Engineer: What are we starting from, and how does it sit? The target is the ribonuclease VapC from Clostridia, and the design is a 63-residue minibinder.

Target: MKVVVDTNIIIDHLRGIPQATKQLQEIENGNFEGLISTVVIMELLAAPKPKISEKRLVAINNLLQIFEHLPVDGQIATVAGNLLSQYRASHGLEPMDALIGATALVNDAVLFTLSKKHFKFIKGLVTIDPYLVEED

Starting design: MSLRDRIRAYLREQGYKDGPDVRYAISLFVQIAKDNDMSPDEGFEFLVRQARTETFKRLMRRQ

Computed backbone of the complex, before any changes:
Amino acid sequence: MKVVVDTNIIIDHLRGIPQATKQLQEIENGNFEGLISTVVIMELLAAPKPKISEKRLVAINNLLQIFEHLPVDGQIATVAGNLLSQYRASHGLEPMDALIGATALVNDAVLFTLSKKHFKFIKGLVTIDPYLVEED
Amino acid sequence: MSLRDRIRAYLREQGYKDGPDVRYAISLFVQIAKDNDMSPDEGFEFLVRQARTETFKRLMRRQ
Repeated sequence: MKVVVDTNIIIDHLRGIPQATKQLQEIENGNFEGLISTVVIMELLAAPKPKISEKRLVAINNLLQIFEHLPVDGQIATVAGNLLSQYRASHGLEPMDALIGATALVNDAVLFTLSKKHFKFIKGLVTIDPYLVEED
Repeated sequence: MSLRDRIRAYLREQGYKDGPDVRYAISLFVQIAKDNDMSPDEGFEFLVRQARTETFKRLMRRQ
């Protein structure tokens, strides 16, 4: 199954949140085909601190290797623009969320996100909060 | 029959071994159906569609 991972799950892992680490381990173990938008890479590196520590930068780079990196190409940008045209005024869809949602739609992927309310109105987009998945 | 039981039976029929990875996949697709307000039939059909993809088959073969 293809999954697009939202920025907050990666941030939670870097903060030591066990549920995020478990989810990323499922991707590393090959239970999912992990996809990441290059805009998520931008968000991770844009931290407002004076500088990202060498240790944190190494951790980010190692983590990013478990994903296929998807650039915002013309197709994704077009889909994102159409999403904003449909949902910005009615539902407050933000440009960054439109790009992440478009990446999932173009790739027929499930979006792993902690912010389902930002996406649930987008027709055809399948989302999951992976922290809510119950153990069998 | 619950959605969970339908998915378990389907994956067994497709030749996947019962184990931690299958149990996690079942719980994941049940939660996807819940998070997207899918009926049990819609949730099952979503899993079947995902199970037909080469990406799903490739990942599940690693077991």

Analyst: Every structure and outcome here is a computed prediction, and none is an experimental measurement. Binder helix 2 supplies most of the interface: L28, F29 and I32 cover a hydrophobic patch of target M1, F32, I128 and V133, while S27, D35 and N36 add polar contacts. On helix 3, F46 rests on target V110 and V126. Helix 4 reaches target N31 and E33.

Engineer: The first trial is Q31E/L59M. What happens?

Analyst: Binder Q31, on helix 2, lies against target I128, L132 and V133, and L59, on helix 4, touches target N31. The pair ranks about the same, so the start remains the running best. M59 still meets target N31, E31 keeps only target I128, and binder D35 loses its contacts with target I128 and D129. Those lost contacts may matter little.

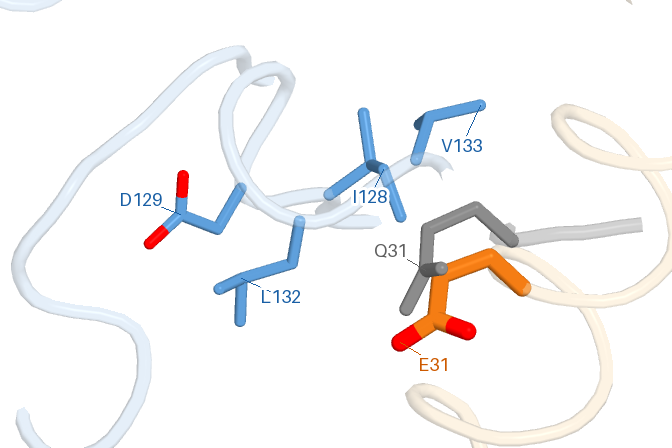
Q31E beside target I128, D129, L132 and V133, with the old side chain gray, the new one orange and target residues blue. Throughout, dashed lines are the polar contacts of just the one model drawn; only those that persist from model to model count as bonds in the text.

Engineer: What about R23I/Y24F on helix 2?

Analyst: Both positions meet the target's tail, R23 at target D136 and Y24 at target V133. The design ranks worse. It has no reliable pose, so I cannot separate losing the arginine from losing the tyrosine hydroxyl.

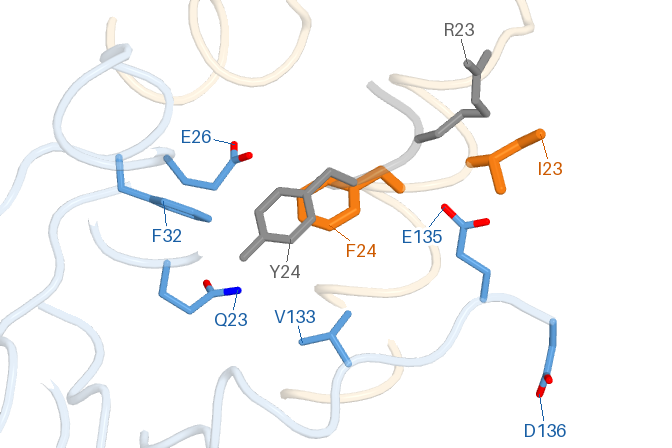
R23I/Y24F with target Q23, E26, F32, V133, E135 and D136.

Engineer: And T53S?

Analyst: T53 sits in the loop between binder helices 3 and 4, with no consistent target contact. Predicted affinity rises sharply, and this becomes the running best. S53 hydrogen bonds to the backbone of target M1, although binder Q31 stops touching target L132 and binder D35 leaves target I128. Removing threonine's methyl group probably lets the hydroxyl approach the backbone.

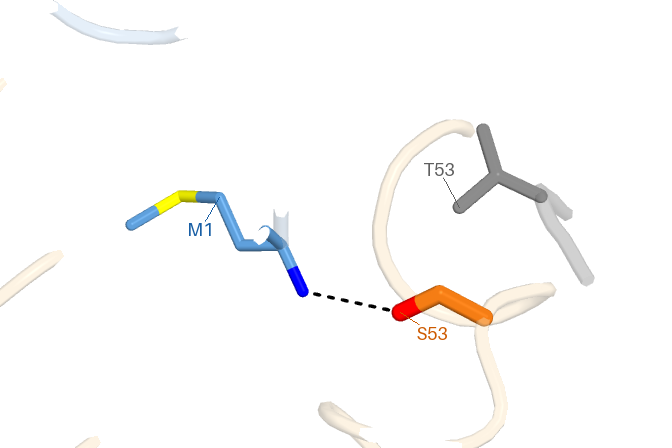
T53S next to target M1.

Engineer: With S53 carried forward, how does R8H/D35R fare?

Analyst: R8, on helix 1, has no regular target partner, while D35 forms a salt bridge with target K116. The pair ranks far lower. H8 stays out of contact. R35 touches target I128 and makes a backbone hydrogen bond with target K116, and binder Q31 shifts from target I128 to the backbone of target L132. Replacing an attraction with like charges is the likely cost, though this trial does not isolate it.

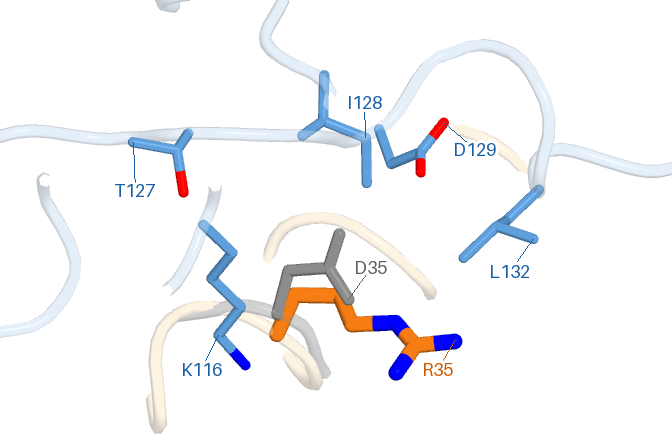
D35R among target K116, T127, I128, D129 and L132.

Engineer: What does I32N/T55Y do?

Analyst: I32 nestles against target M1 and I128. T55, on helix 4, hydrogen bonds to the backbone of target M1 and touches target F32 and E33. Computed binding goes down steeply, and no dependable placement emerges. A polar amide may suit the hydrophobic patch poorly, tyrosine may be too bulky, or both.

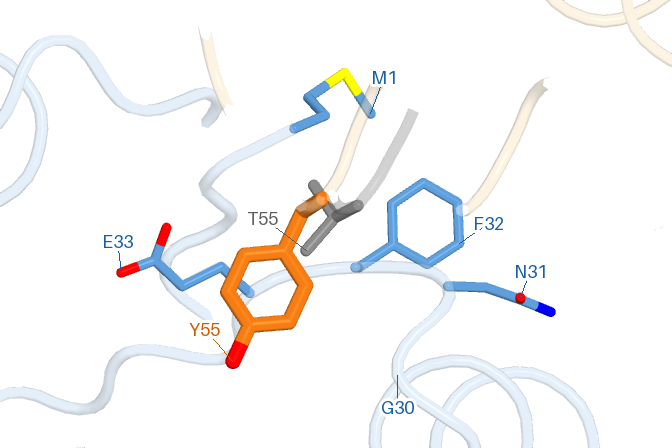
T55Y with target M1, G30, N31, F32 and E33.

Engineer: How about F29L alone?

Analyst: The F29 ring lies against target M1. The substitution is expected to hurt a great deal. The pose is uncertain, but since leucine is also hydrophobic, I infer that the methionine favors the size or flat face of the ring.

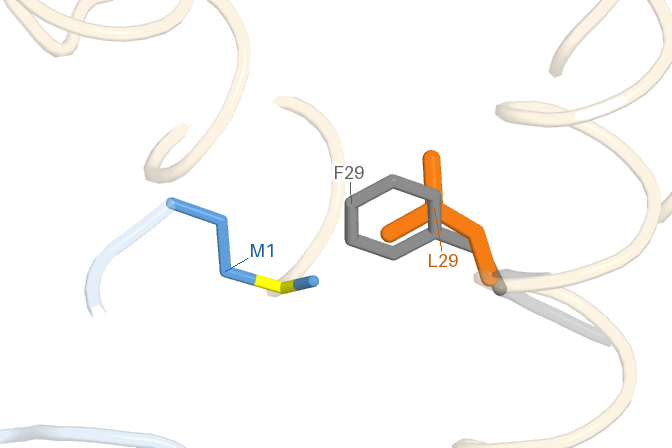
F29L beside target M1.

Engineer: What comes of S27Y?

Analyst: S27 hydrogen bonds to the backbone of target E134. Tyrosine ranks far worse. It touches and hydrogen bonds to target E135 instead. Its hydroxyl sits much farther from the helix, so it probably cannot hold the target's tail as serine does.

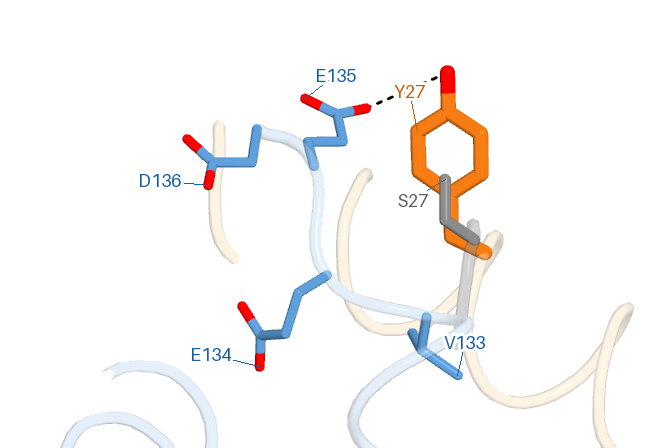
S27Y along target V133, E134, E135 and D136.

Engineer: And F46H/R62W?

Analyst: F46 covers target V110 and V126. R62, in the binder's terminal loop, forms a salt bridge with target E26 and touches target N31. Predicted affinity falls a long way, with no trustworthy pose to inspect. Histidine brings polarity to the valines and tryptophan removes a charge partner, so either could contribute.

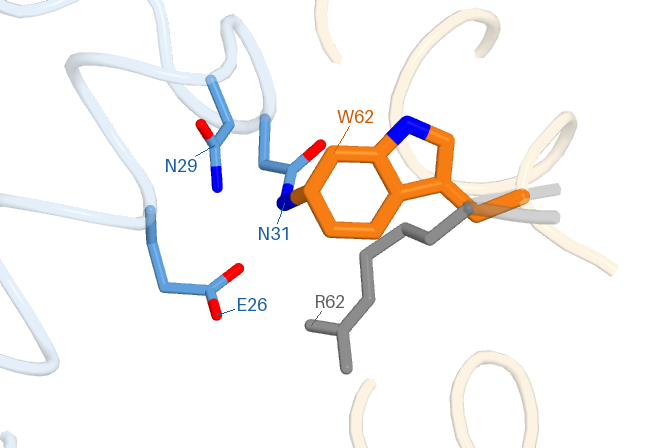
R62W near target E26, N29 and N31.

Engineer: Back on helix 2, what about L28E?

Analyst: L28 rests on target F32 and V133. The design ranks much lower and cannot be placed with confidence. Burying a carboxylate against those nonpolar side chains would plausibly strip away its water without supplying a partner.

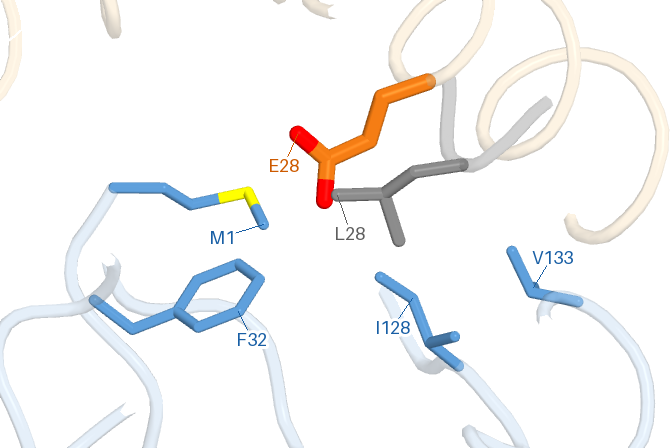
L28E with target M1, F32, I128 and V133.

Engineer: How does R49W compare with the running best?

Analyst: R49, on helix 3, makes no lasting contact with the target. The substitution ranks worse. W49 finds no partner either, while binder Q31 regains target L132 and binder D35 regains target I128. The contacts do not explain the decline.

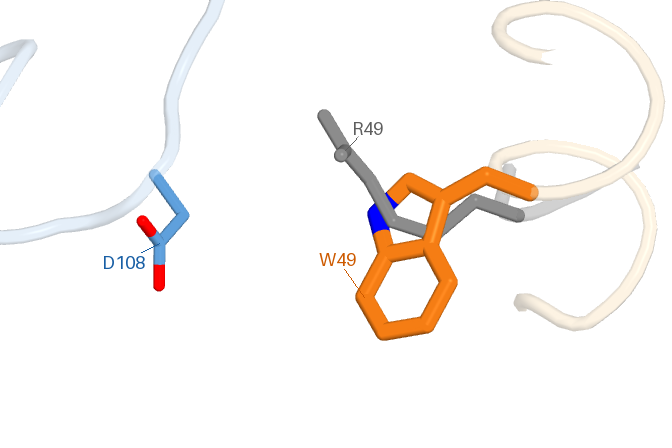
R49W and target D108.

Engineer: What is predicted for Y24N/D35K?

Analyst: Y24 leans on target V133, and D35 pairs with target K116. Computed binding goes down. N24 disengages, and K35 touches target I128 without the salt bridge. Binder S27 switches to target D136, binder Q31 moves toward target E134, and binder Q50 leaves target M1. Losing the ring and reversing the charge could both matter.

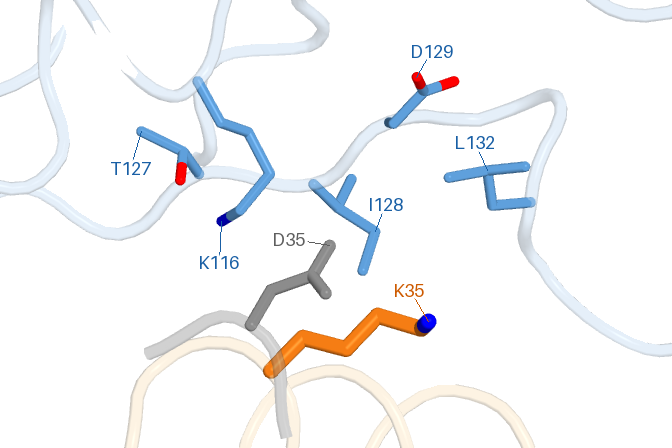
D35K among target K116, T127, I128, D129 and L132.

Engineer: What about R62M by itself?

Analyst: It replaces the arginine that meets target E26 and N31. The design ranks far worse. M62 holds no steady contact, which suggests that a long side chain is insufficient here without the positive charge.

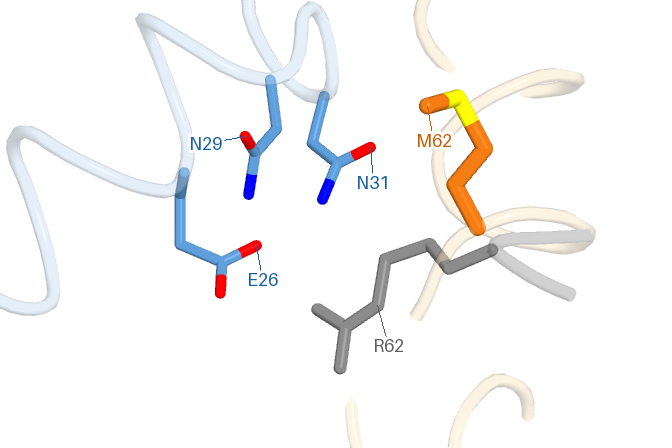
R62M near target E26, N29 and N31.

Engineer: And S27M?

Analyst: Again the starting contact is serine's hydrogen bond to the backbone of target E134. Predicted affinity falls steeply. M27 lies against target V133 and E135, but that bond is gone. Together with tyrosine, this points to a preference for a small polar residue.

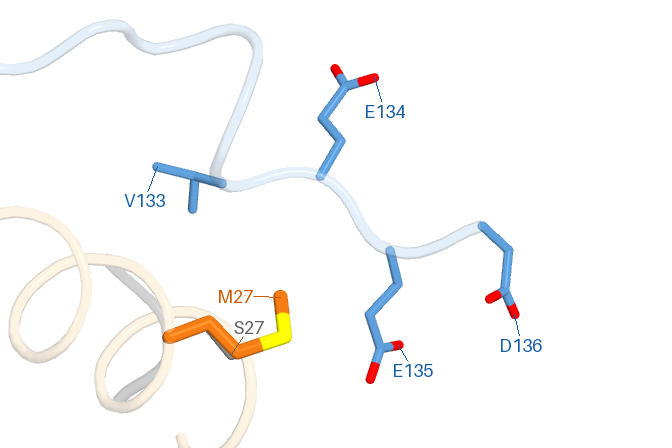
S27M along target V133, E134, E135 and D136.

Engineer: How does R23N/R58N fare?

Analyst: R23 touches target D136. R58, on helix 4, rests on target G30 and hydrogen bonds to the backbone of target N29 and G30. The pair ranks higher and becomes the running best. N23 has no regular contact, N58 keeps the packing and hydrogen bond at target G30, and binder T55 gains target N31. The shorter side chain may let helix 4 settle closer, but neither substitution can take the credit alone.

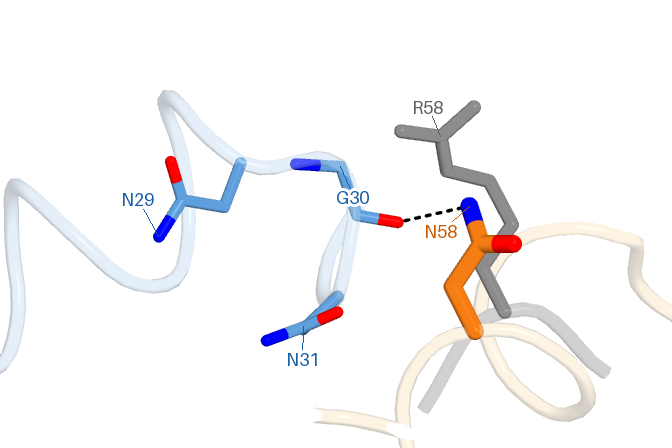
R58N beside target N29, G30 and N31.

Engineer: Now carrying N23, S53 and N58, what does N36E do?

Analyst: N36 touches target V126 and hydrogen bonds to the backbone of target T127. The substitution is expected to hurt badly, and the pose is unresolved. Glutamate is longer, charged and unable to donate a side-chain hydrogen bond, so it probably fits that strand poorly.

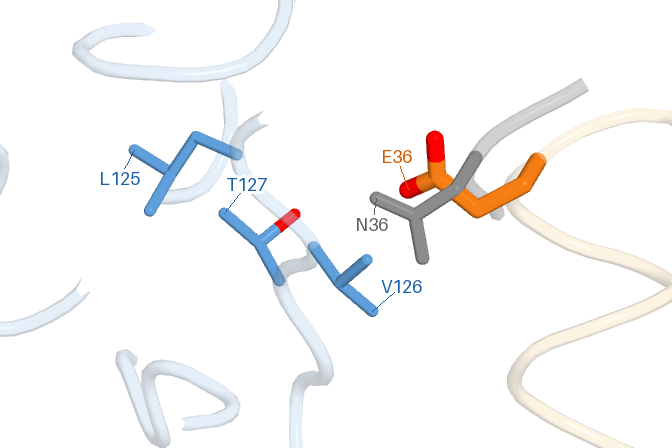
N36E with target L125, V126 and T127.

Engineer: What about Y24R?

Analyst: In the running best, Y24 lies across target V133 and E135. Arginine ranks much worse. It leaves the tail for a salt bridge with target E26, and binder T55 loses target N31. The new charge pair apparently cannot replace the ring's packing.

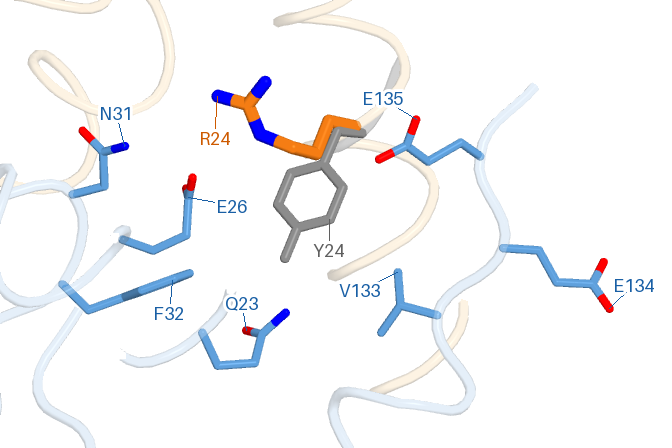
Y24R with target E26, N31, F32, V133 and E135.

Engineer: And T55S?

Analyst: T55 bonds to the backbone of target M1 and touches target N31, F32 and E33. Predicted affinity is essentially unchanged, so the running best keeps threonine. S55 retains the hydrogen bond and the contact with target F32, suggesting that the hydroxyl matters more than the methyl.

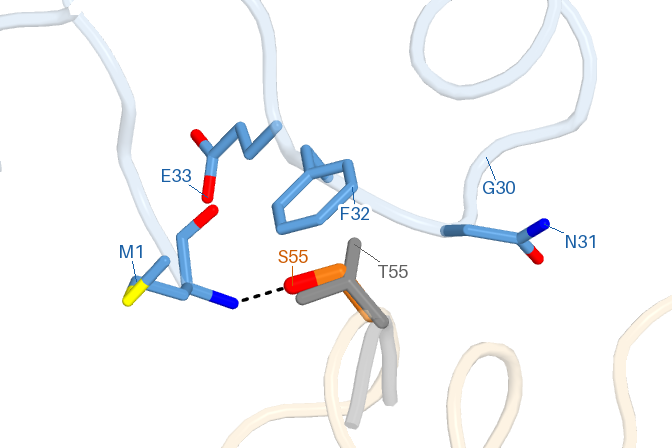
T55S with target M1, G30, N31, F32 and E33.

Engineer: What happens with N58R/L59R?

Analyst: N58 bonds to the backbone of target G30, and L59 sits against target N31 and F32. The pair ranks lower. R58 has no stable contact, while R59 keeps target N31 and trades target F32 for a salt bridge with target E26. Helix 2 gains some contacts, but binder Y24 leaves target E135, and binder F46 and S53 both lose target M1. That rearrangement may outweigh the added bridge.

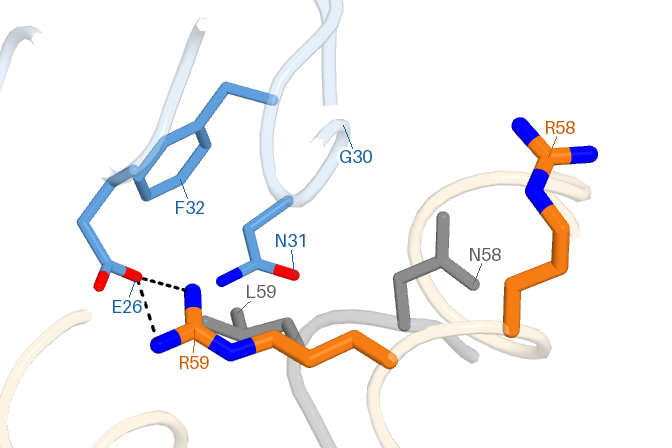
N58R/L59R near target E26, G30, N31 and F32.

Engineer: How about Y24V?

Analyst: It replaces the ring spanning target V133 and E135. Computed binding goes down sharply. V24 reaches only target E135, so valine seems too short to do the same job.

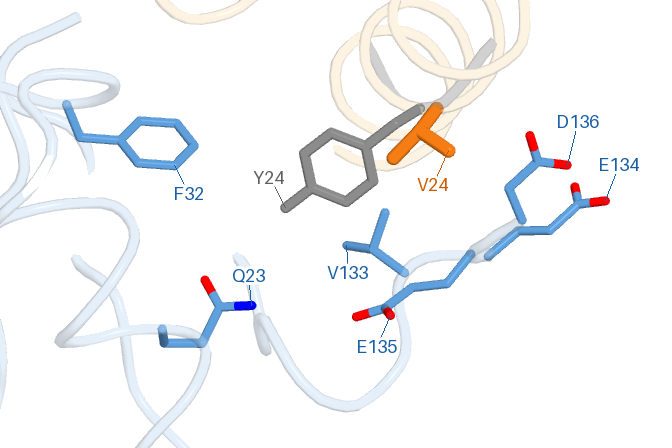
Y24V with target F32, V133, E134 and E135.

Engineer: Which design is best overall?

Analyst: The one carrying R23N/T53S/R58N. It ranks far better than the start, and its interface is predicted with confidence.

Final design: MSLRDRIRAYLREQGYKDGPDVNYAISLFVQIAKDNDMSPDEGFEFLVRQARSETFKNLMRRQ

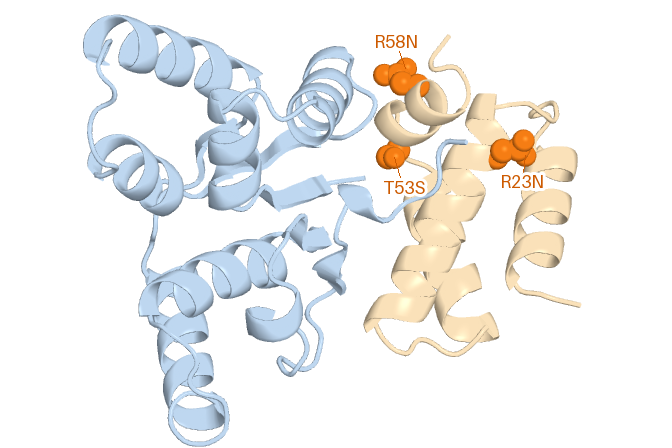
The whole final complex, with the target pale blue, the binder pale orange and the side chains that differ from the start as orange spheres.

Engineer: So what does this target want from a binder?

Analyst: The predictions favor a hydrophobic center, with binder L28 on target F32 and V133, aromatic F29 on target M1, and Y24 reaching target V133. Binder I32 and F46 extend that surface, though each changes only alongside another substitution.

Around it, they favor short polar side chains that meet the target's backbone: serine at 53, threonine or serine at 55, and asparagine at 36. Asparagines at 23 and 58 are supported only as a pair. Serine is also preferred at 27, although its hydrogen bond is not among the final design's contacts. At the edges, they favor binder R62 opposite target E26 and, on evidence from paired substitutions, binder D35 opposite target K116.

They disfavor negative charge at 28 or 36, bulk at 27, and losing the ring at 24 or 29. A new salt bridge is not expected to help here when it comes at the expense of existing packing and backbone hydrogen bonds.